Interviewer: The starting design is a 74-residue minibinder: SKLAEDLAEILKKVDDEEAGAELFYKIIAENTGEAKEVLKELAKMFKKAIKEKKDWSPVKAHLNDEYDAYKAQQ

Its target is a PadR N-terminal domain-containing transcription regulator from Microbacteriaceae: MSTPELREPAFWVLTSLTGGRRHGYAIIQAAVELSDGRTTLAVTTLYATLERLEQAGLVRGDGDEVVGGRLRRYFAITDEGRQRLTDEAARLDAKLRVLRSRLSTPGVTGAPRTAGGAA

Co-folded model of the target and the binder:
Amino acid sequence: MSTPELREPAFWVLTSLTGGRRHGYAIIQAAVELSDGRTTLAVTTLYATLERLEQAGLVRGDGDEVVGGRLRRYFAITDEGRQRLTDEAARLDAKLRVLRSRLSTPGVTGAPRTAGGAA
Amino acid sequence: SKLAEDLAEILKKVDDEEAGAELFYKIIAENTGEAKEVLKELAKMFKKAIKEKKDWSPVKAHLNDEYDAYKAQQ
């Protein structure tokens, strides 16, 4: 029923996979790029995050390939993973609407106004 | 750097359970500090794969990602 908040590593890992499957280091590179440098992932954190996402059905393994003489394991976002991101986007949008409403509300505390002229 | 070269050497052997295990242990003993801790974590994954007699592909792929991440710091 309730949708738990998507933690920062999981958010960027899932988002990095929306454009297609990626191997592990490519996910790290994409997370840095998509977050404008705000999110960096150690490889161990990446793999722990992927394990949790796989157990939740949001990511799956998508085969292995040898690229440049080195074995790469690819991961792909599932349909459930895409839905989870859609739900997260709605949640973030609702938060943003509240925030913008509060920031655009005049911060007037009822400061007295100076009367003009001799009235 | 030393860690990147150590990881590359391990990657050559990781498909062979006995040679890979021996090389991990040797390289851990020759390292200190953060490099030793990274190698210890990777060795735990390797040992788990041996114990469970699983395919080495996940360990090898993880090692390749560690190599790339470390080399990018050069």
């Amino acid at each position: 029923m309730s949708t738990p908040e998507l933690r920062e590593p999981a958010f960027w890992v899932l988002t990095s996979l929306t454009g297609g499957r990626r191997h592990g280091y490519a996910i790290i590179q994409a997370a840095v790029e998509l977050s404008d440098g705000r999110t960096t992932l150690a490889v161990t954190t990446l793999y722990a995050t992927l394990e949790r996402l796989e157990q939740a059905g949001l990511v799956r393994g998508d085969g292995d390939e040898v690229v440049g003489g080195r074995l790469r394991r690819y991961f792909a976002i599932t349909d459930e993973g895409r839905q989870r991101l859609t739900d997260e986007a709605a949640r973030l949008d609702a938060k943003l609407r509240v925030l913008r409403s509060r920031l655009s509300t005049p911060g007037v505390t009822g400061a007295p106004r100076t009367a003009g002229g001799a009235a | 750097s030393k860690l990147a070269e150590d990881l590359a050497e391990i990657l050559k052997k990781v498909d062979d359970e006995e040679a890979g295990a021996e090389l991990f242990y040797k390289i851990i003993a020759e390292n200190t500090g953060e490099a030793k801790e990274v190698l210890k974590e990777l060795a735990k994954m390797f040992k788990k794969a041996i114990k469970e007699k699983k395919d080495w592909s996940p360990v090898k792929a993880h090692l390749n990602d560690e190599y790339d991440a470390y080399k990018a710091q050069q």

How does the binder sit?

Designer: Its fourth helix lies against the target. Binder Asp65 touches target Gly24 and Val43, hydrogen-bonds to Tyr47 and the Tyr25 backbone, and forms a salt bridge with Arg72. Binder Asp68 pairs with target Arg70 and Arg72. All structures and outcomes here are computed, not measured.

Interviewer: Do Ala61Ile and Asp68Gly make a better or worse binder?

Designer: A worse one, by prediction. Ala61 rests against target Arg73, where isoleucine adds bulk, while glycine removes Asp68's charge and tends to loosen helices. No reliable pose emerges, and either substitution could be responsible.

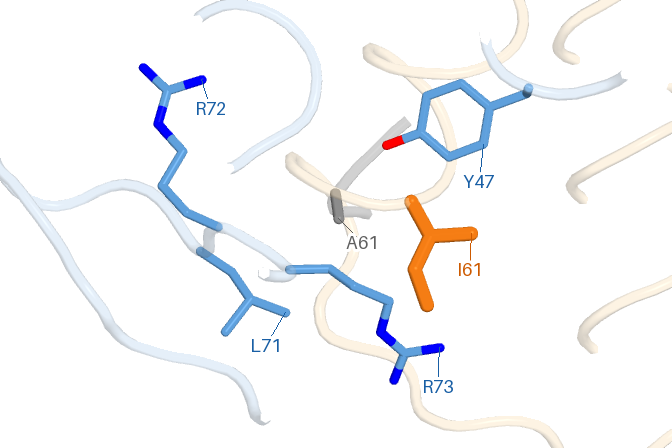
Ala61Ile overlaid on the earlier pose, with the old side chain gray, the new orange, and target Tyr47, Leu71, Arg72 and Arg73 blue. Throughout, dashed lines are the polar contacts of just the one model drawn; the description keeps to bonds found in a majority of the models.

Interviewer: What happens with Lys60Arg and Asp65Ser?

Designer: Predicted binding deteriorates. Arginine keeps Lys60's charge beside target Leu71, but serine cannot make Asp65's salt bridge. That seems the likelier cost, though the new contacts are uncertain.

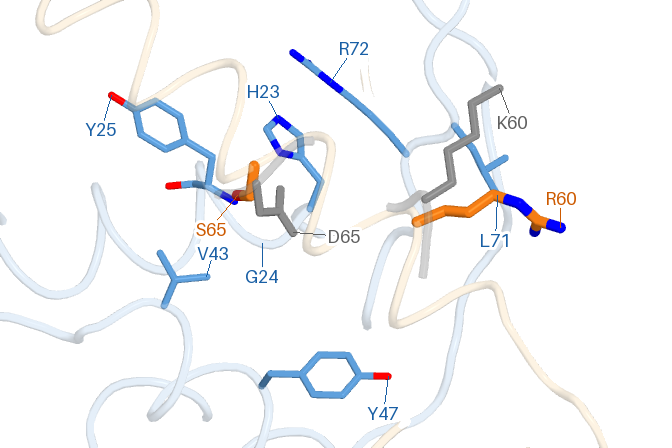
Lys60Arg and Asp65Ser with target Tyr25, Tyr47, Leu71 and Arg72.

Interviewer: What is predicted for Asn64Ser with Asp65Asn?

Designer: Decline. Asn64 hydrogen-bonds to the target's Leu71 backbone, and serine is shorter. Asparagine keeps Asp65's shape without its charge, so charge may matter, but there is no dependable pose to check.

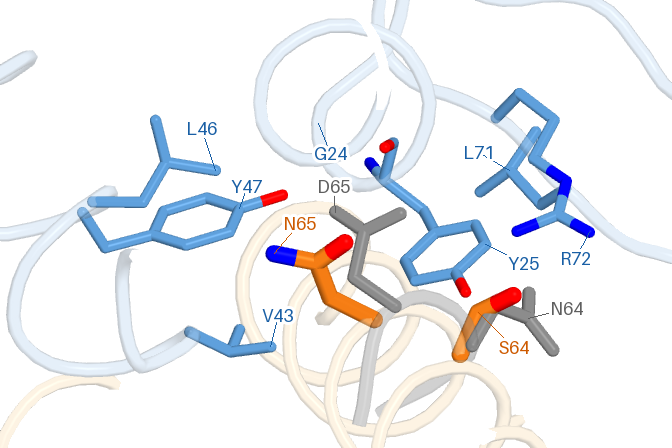
Asn64Ser and Asp65Asn overlaid on the earlier pose, with target Tyr25, Leu71 and Arg72.

Interviewer: Is His62Thr with Asp65Met worse than the current lead?

Designer: Yes, it is expected to bind worse. Threonine removes the ring lying against target Tyr47, and methionine cannot reproduce Asp65's polar network. Where the new side chains settle is unclear.

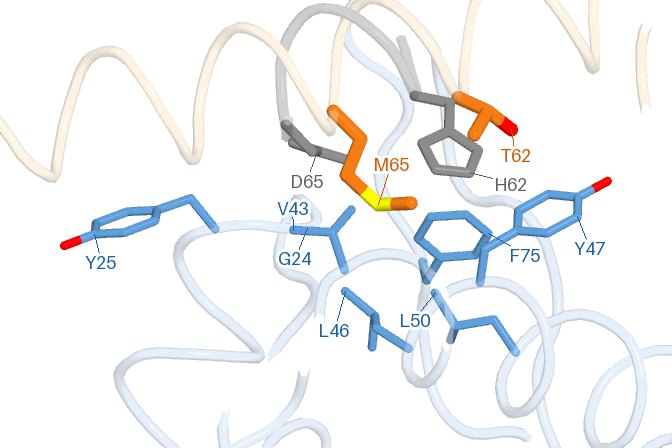
His62Thr and Asp65Met with target Tyr25, Val43 and Tyr47.

Interviewer: What consequence do Asn64Leu and Glu66Arg have?

Designer: Modelled binding weakens. Leucine lacks Asn64's hydrogen-bonding amide, and arginine reverses the charge beside target Val43. Added positive charge may suit this arginine-rich site poorly, although the pose is unresolved.

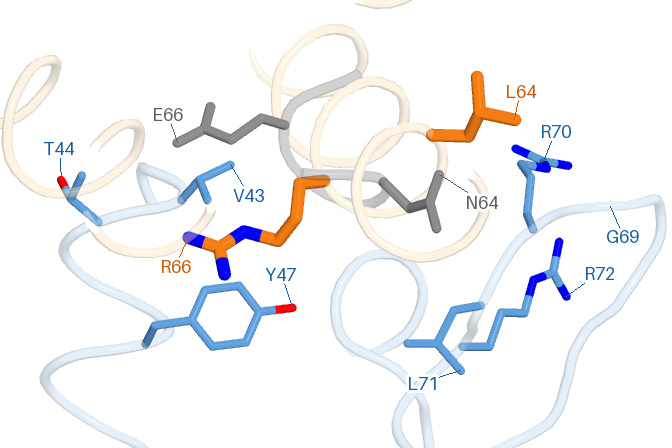
Asn64Leu and Glu66Arg with target Val43, Arg70 and Leu71.

Interviewer: Is the binder better or worse with Asn64Met and Asp68Val?

Designer: Worse, as computed. Hydrophobic side chains replace the partners of the target's Leu71 backbone, Arg70 and Arg72. Losing those polar links plausibly explains why no convincing placement appears.

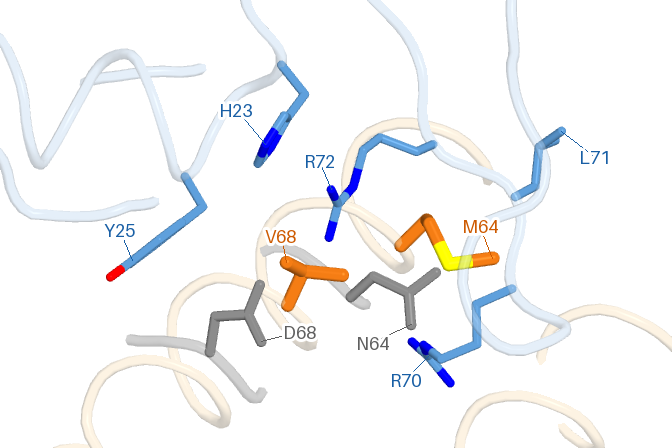
Asn64Met and Asp68Val with target Arg70, Leu71 and Arg72.

Interviewer: What happens when the binder carries Pro58Glu and Asn64Met?

Designer: Binding is predicted to deteriorate. Pro58 touches target Arg73. Glutamate could in principle pair with that arginine, but any benefit seems insufficient with Asn64's amide also gone. The arrangement remains uncertain.

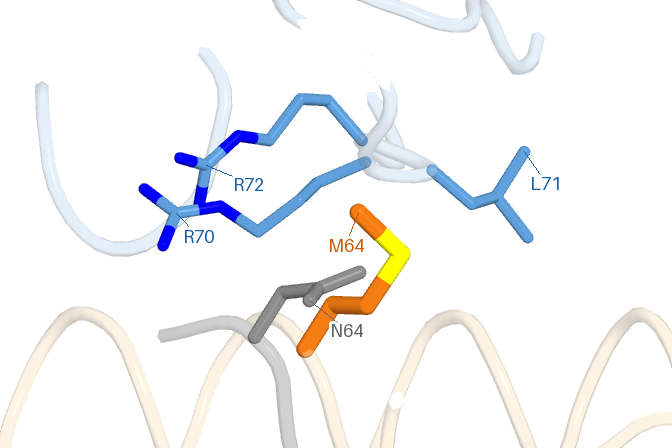
Asn64Met overlaid on the earlier pose, with target Arg70, Leu71 and Arg72.

Interviewer: What is the prediction for Ala61Tyr with Asp68Val?

Designer: Decline. Tyrosine may crowd target Arg73, where alanine fits, and valine cannot keep Asp68's salt bridges. Neither effect is isolated, and the pose is unreliable.

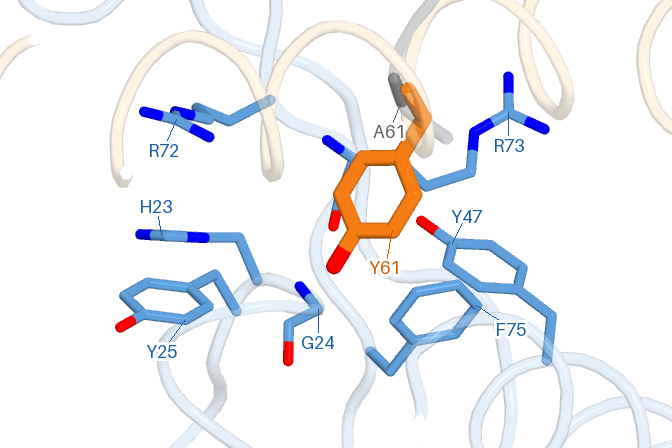
Ala61Tyr overlaid on the earlier pose, with target Tyr47, Arg72 and Arg73.

Interviewer: Do Asp65Tyr and Glu66Lys leave it worse than the current lead?

Designer: Yes, predicted binding is worse. Both acids beside target Val43 disappear, one becoming a bulky ring and the other a positive charge. Fit and charge probably both suffer, though no clear pose shows how.

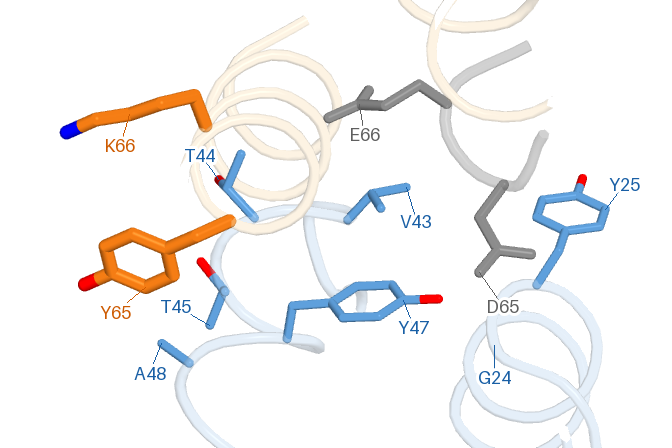
Asp65Tyr and Glu66Lys overlaid on the earlier pose, with target Tyr25, Val43 and Tyr47.

Interviewer: What effect do Asn64Gln and Asp65Tyr have?

Designer: Computed binding becomes weaker. Glutamine keeps an amide for the target's Leu71 backbone, at longer reach, whereas tyrosine abandons the charge facing Arg72. I suspect the tyrosine, but the placement is unsettled.

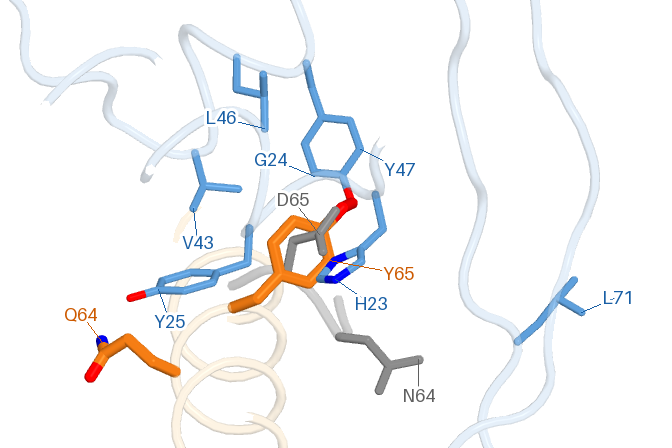
Asn64Gln and Asp65Tyr with target Tyr25, Tyr47 and Leu71.

Interviewer: Do His62Arg and Ala69Tyr make it better or worse?

Designer: Far better, by prediction, and this becomes the current lead. Ala69 touches only target Tyr25, while tyrosine also reaches Ile28, Ala42 and Val43. Arg62 keeps the contact with target Tyr47 and adds Val43. Covering more hydrophobic surface probably helps, though neither substitution can take sole credit.

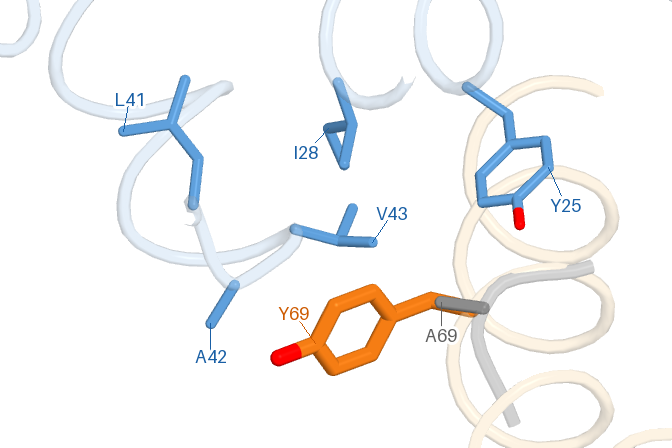
Ala69Tyr with target Tyr25, Ile28, Ala42 and Val43.

Interviewer: What happens to that lead with Asp65Tyr and Tyr69Ile?

Designer: Predicted binding deteriorates sharply. This step removes both Asp65's carboxylate and the ring reaching target Ile28 and Ala42. Either loss could explain the absence of a trustworthy pose.

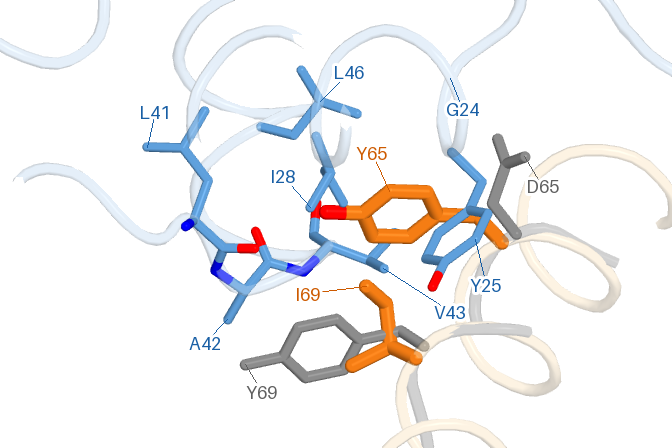
Asp65Tyr and Tyr69Ile overlaid on the earlier pose, with target Tyr25, Ile28 and Val43.

Interviewer: Briefly, what change is predicted for Asn64Ser with Glu66Phe?

Designer: Essentially none, so neither is kept. Ser64 retains target Arg70 and the Leu71 backbone bond, adding Arg72. Phe66 extends from target Val43 to Thr44 and Tyr47. Binder Asp65 gains a bond to the target's Gly24 backbone, and target Val43 trades binder Arg62 for binder Tyr70. Extra contacts need not mean a better design.

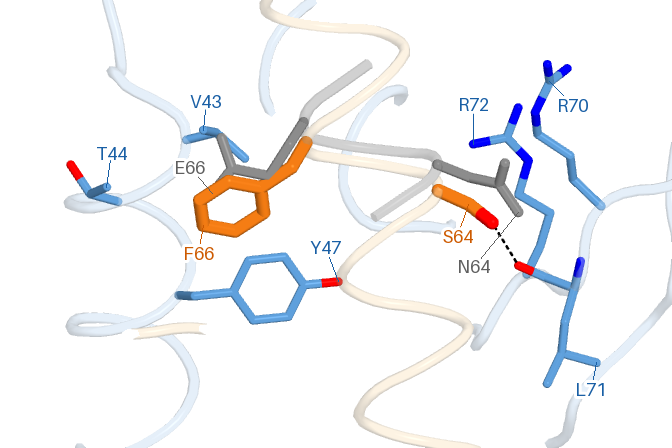
Asn64Ser and Glu66Phe with target Val43, Thr44, Tyr47 and Leu71.

Interviewer: Is Ala61Phe with Asp68Leu worse than the current lead?

Designer: Yes, modelled binding is far worse. Ala61 now sits against target Arg72 and Arg73, perhaps leaving little room for a ring, and leucine cannot replace Asp68's salt bridges. The variant's own contacts are undetermined.

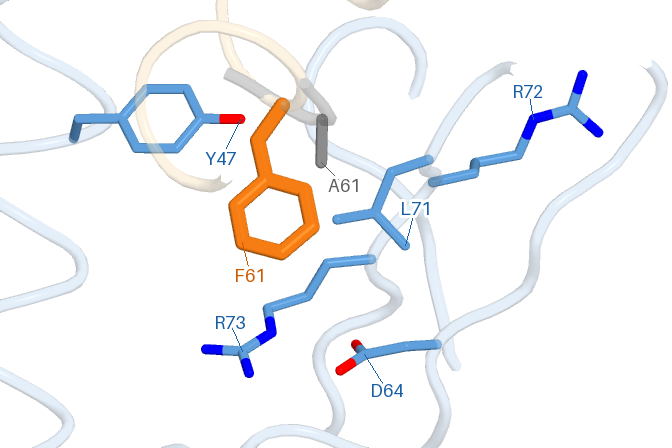
Ala61Phe with target Tyr47, Arg72 and Arg73.

Interviewer: What consequence do Ala21Leu and Trp56Phe have?

Designer: Predicted binding becomes stronger, and both join the current lead. Position 21 lies in the binder's second helix and 56 in its fourth. Neither consistently touches the target before or after, so contacts don't explain the gain. Better internal packing is one possibility.

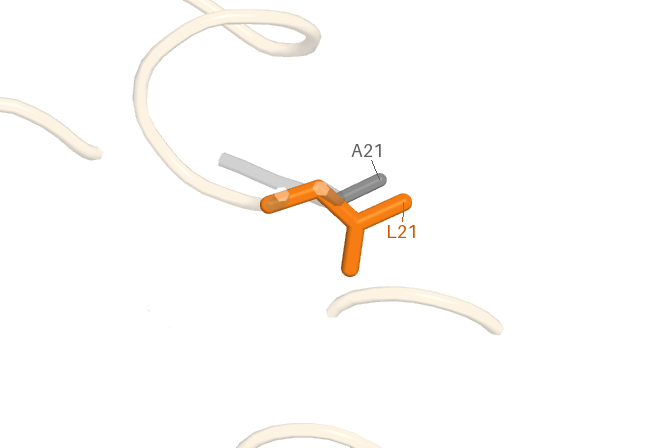
Ala21Leu, with no target residue close enough to draw.

Interviewer: Do Ala61Tyr and Asn64Asp give a better or worse binder?

Designer: A far worse one, as computed. Tyr61 adds contact with target Leu71 and a hydrogen bond to target Asp64. The binder's new Asp64 pairs with target Arg70 but loses the Leu71 backbone bond. Binder Pro58 also leaves target Arg73, and binder Arg62 leaves target Val43, suggesting a disturbed fit.

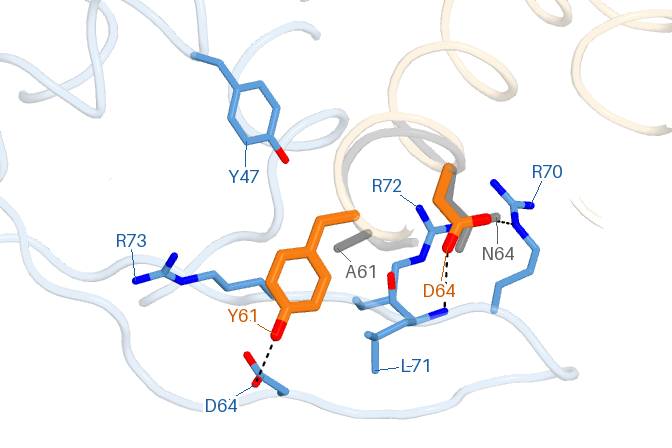
Ala61Tyr and Asn64Asp with target Asp64, Arg70, Leu71 and Arg73.

Interviewer: What happens with Asn64Leu and Asp68Gln?

Designer: Expected binding falls steeply, and the pose changes. Leu64 leaves target Arg70 and Leu71 for Gly24, Tyr25, Val43 and Tyr47, the patch binder Asp65 normally occupies. Gln68 meets target Tyr47 and Arg73 instead of Tyr25 and Arg72. The original polar pair may keep the helix aligned.

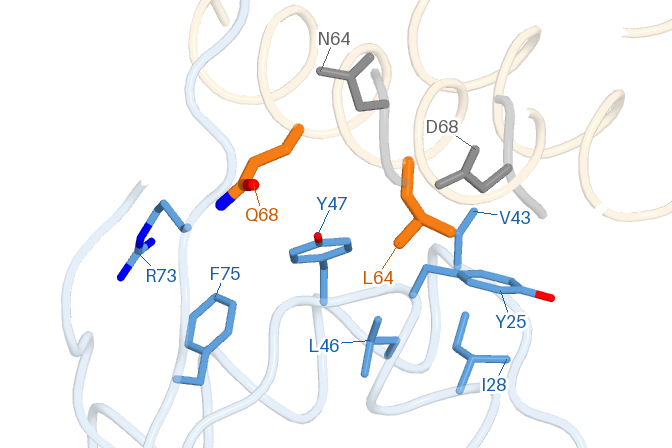
Asn64Leu and Asp68Gln with target Tyr25, Val43, Tyr47 and Arg73.

Interviewer: What is predicted for Pro58Tyr with Asn64Ser?

Designer: Decline. Yet Ser64 keeps the backbone bond, Tyr58 retains target Arg73 and adds Tyr47, and binder Ser57 gains hydrogen bonds to target Asp64 and Arg73. The contacts don't explain this, though proline's rigidity may matter.

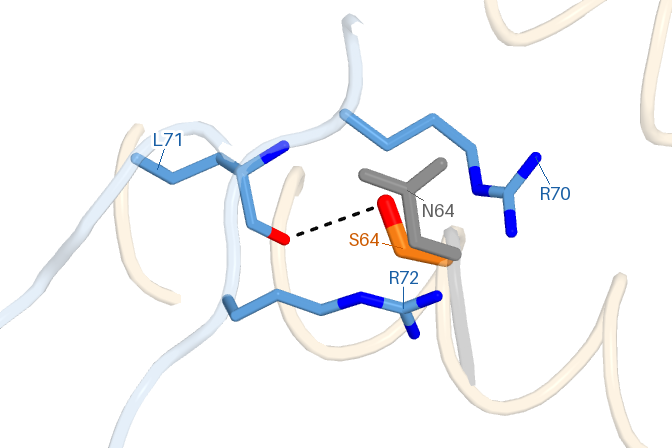
Asn64Ser with target Arg70, Leu71 and Arg72.

Interviewer: Which design is best overall?

Designer: The one carrying Ala21Leu, Trp56Phe, His62Arg and Ala69Tyr. Its interface is confidently modelled, and it is predicted to bind far better than the start: SKLAEDLAEILKKVDDEEAGLELFYKIIAENTGEAKEVLKELAKMFKKAIKEKKDFSPVKARLNDEYDYYKAQQ

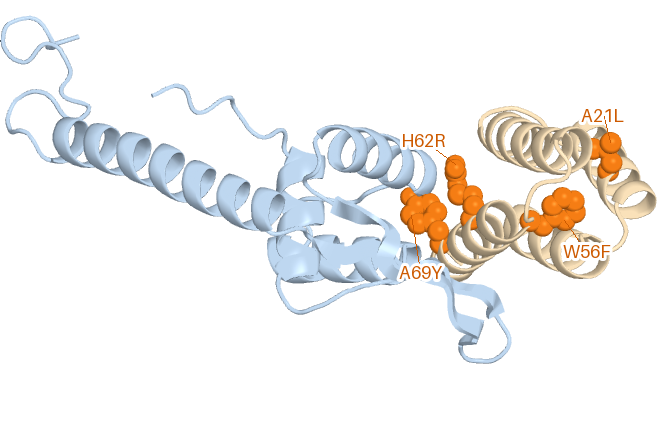
The final complex, with the target pale blue, the binder pale orange and the substituted side chains as orange spheres.

Interviewer: What does this target want from a binder?

Designer: The predictions favor a helix with aspartates at 65 and 68, facing target Tyr25 and Arg72, and a small neutral side chain at 64 that hydrogen-bonds to the target's Leu71 backbone. They favor Tyr69 over the target's hydrophobic patch together with Arg62 against target Val43 and Tyr47, plus the binder's Leu21 and Phe56 pair outside the interface.

They argue against removing those aspartates, adding bulk at 61, making 64 hydrophobic or replacing Pro58. Because the substitutions come in pairs, each single-position preference remains an inference.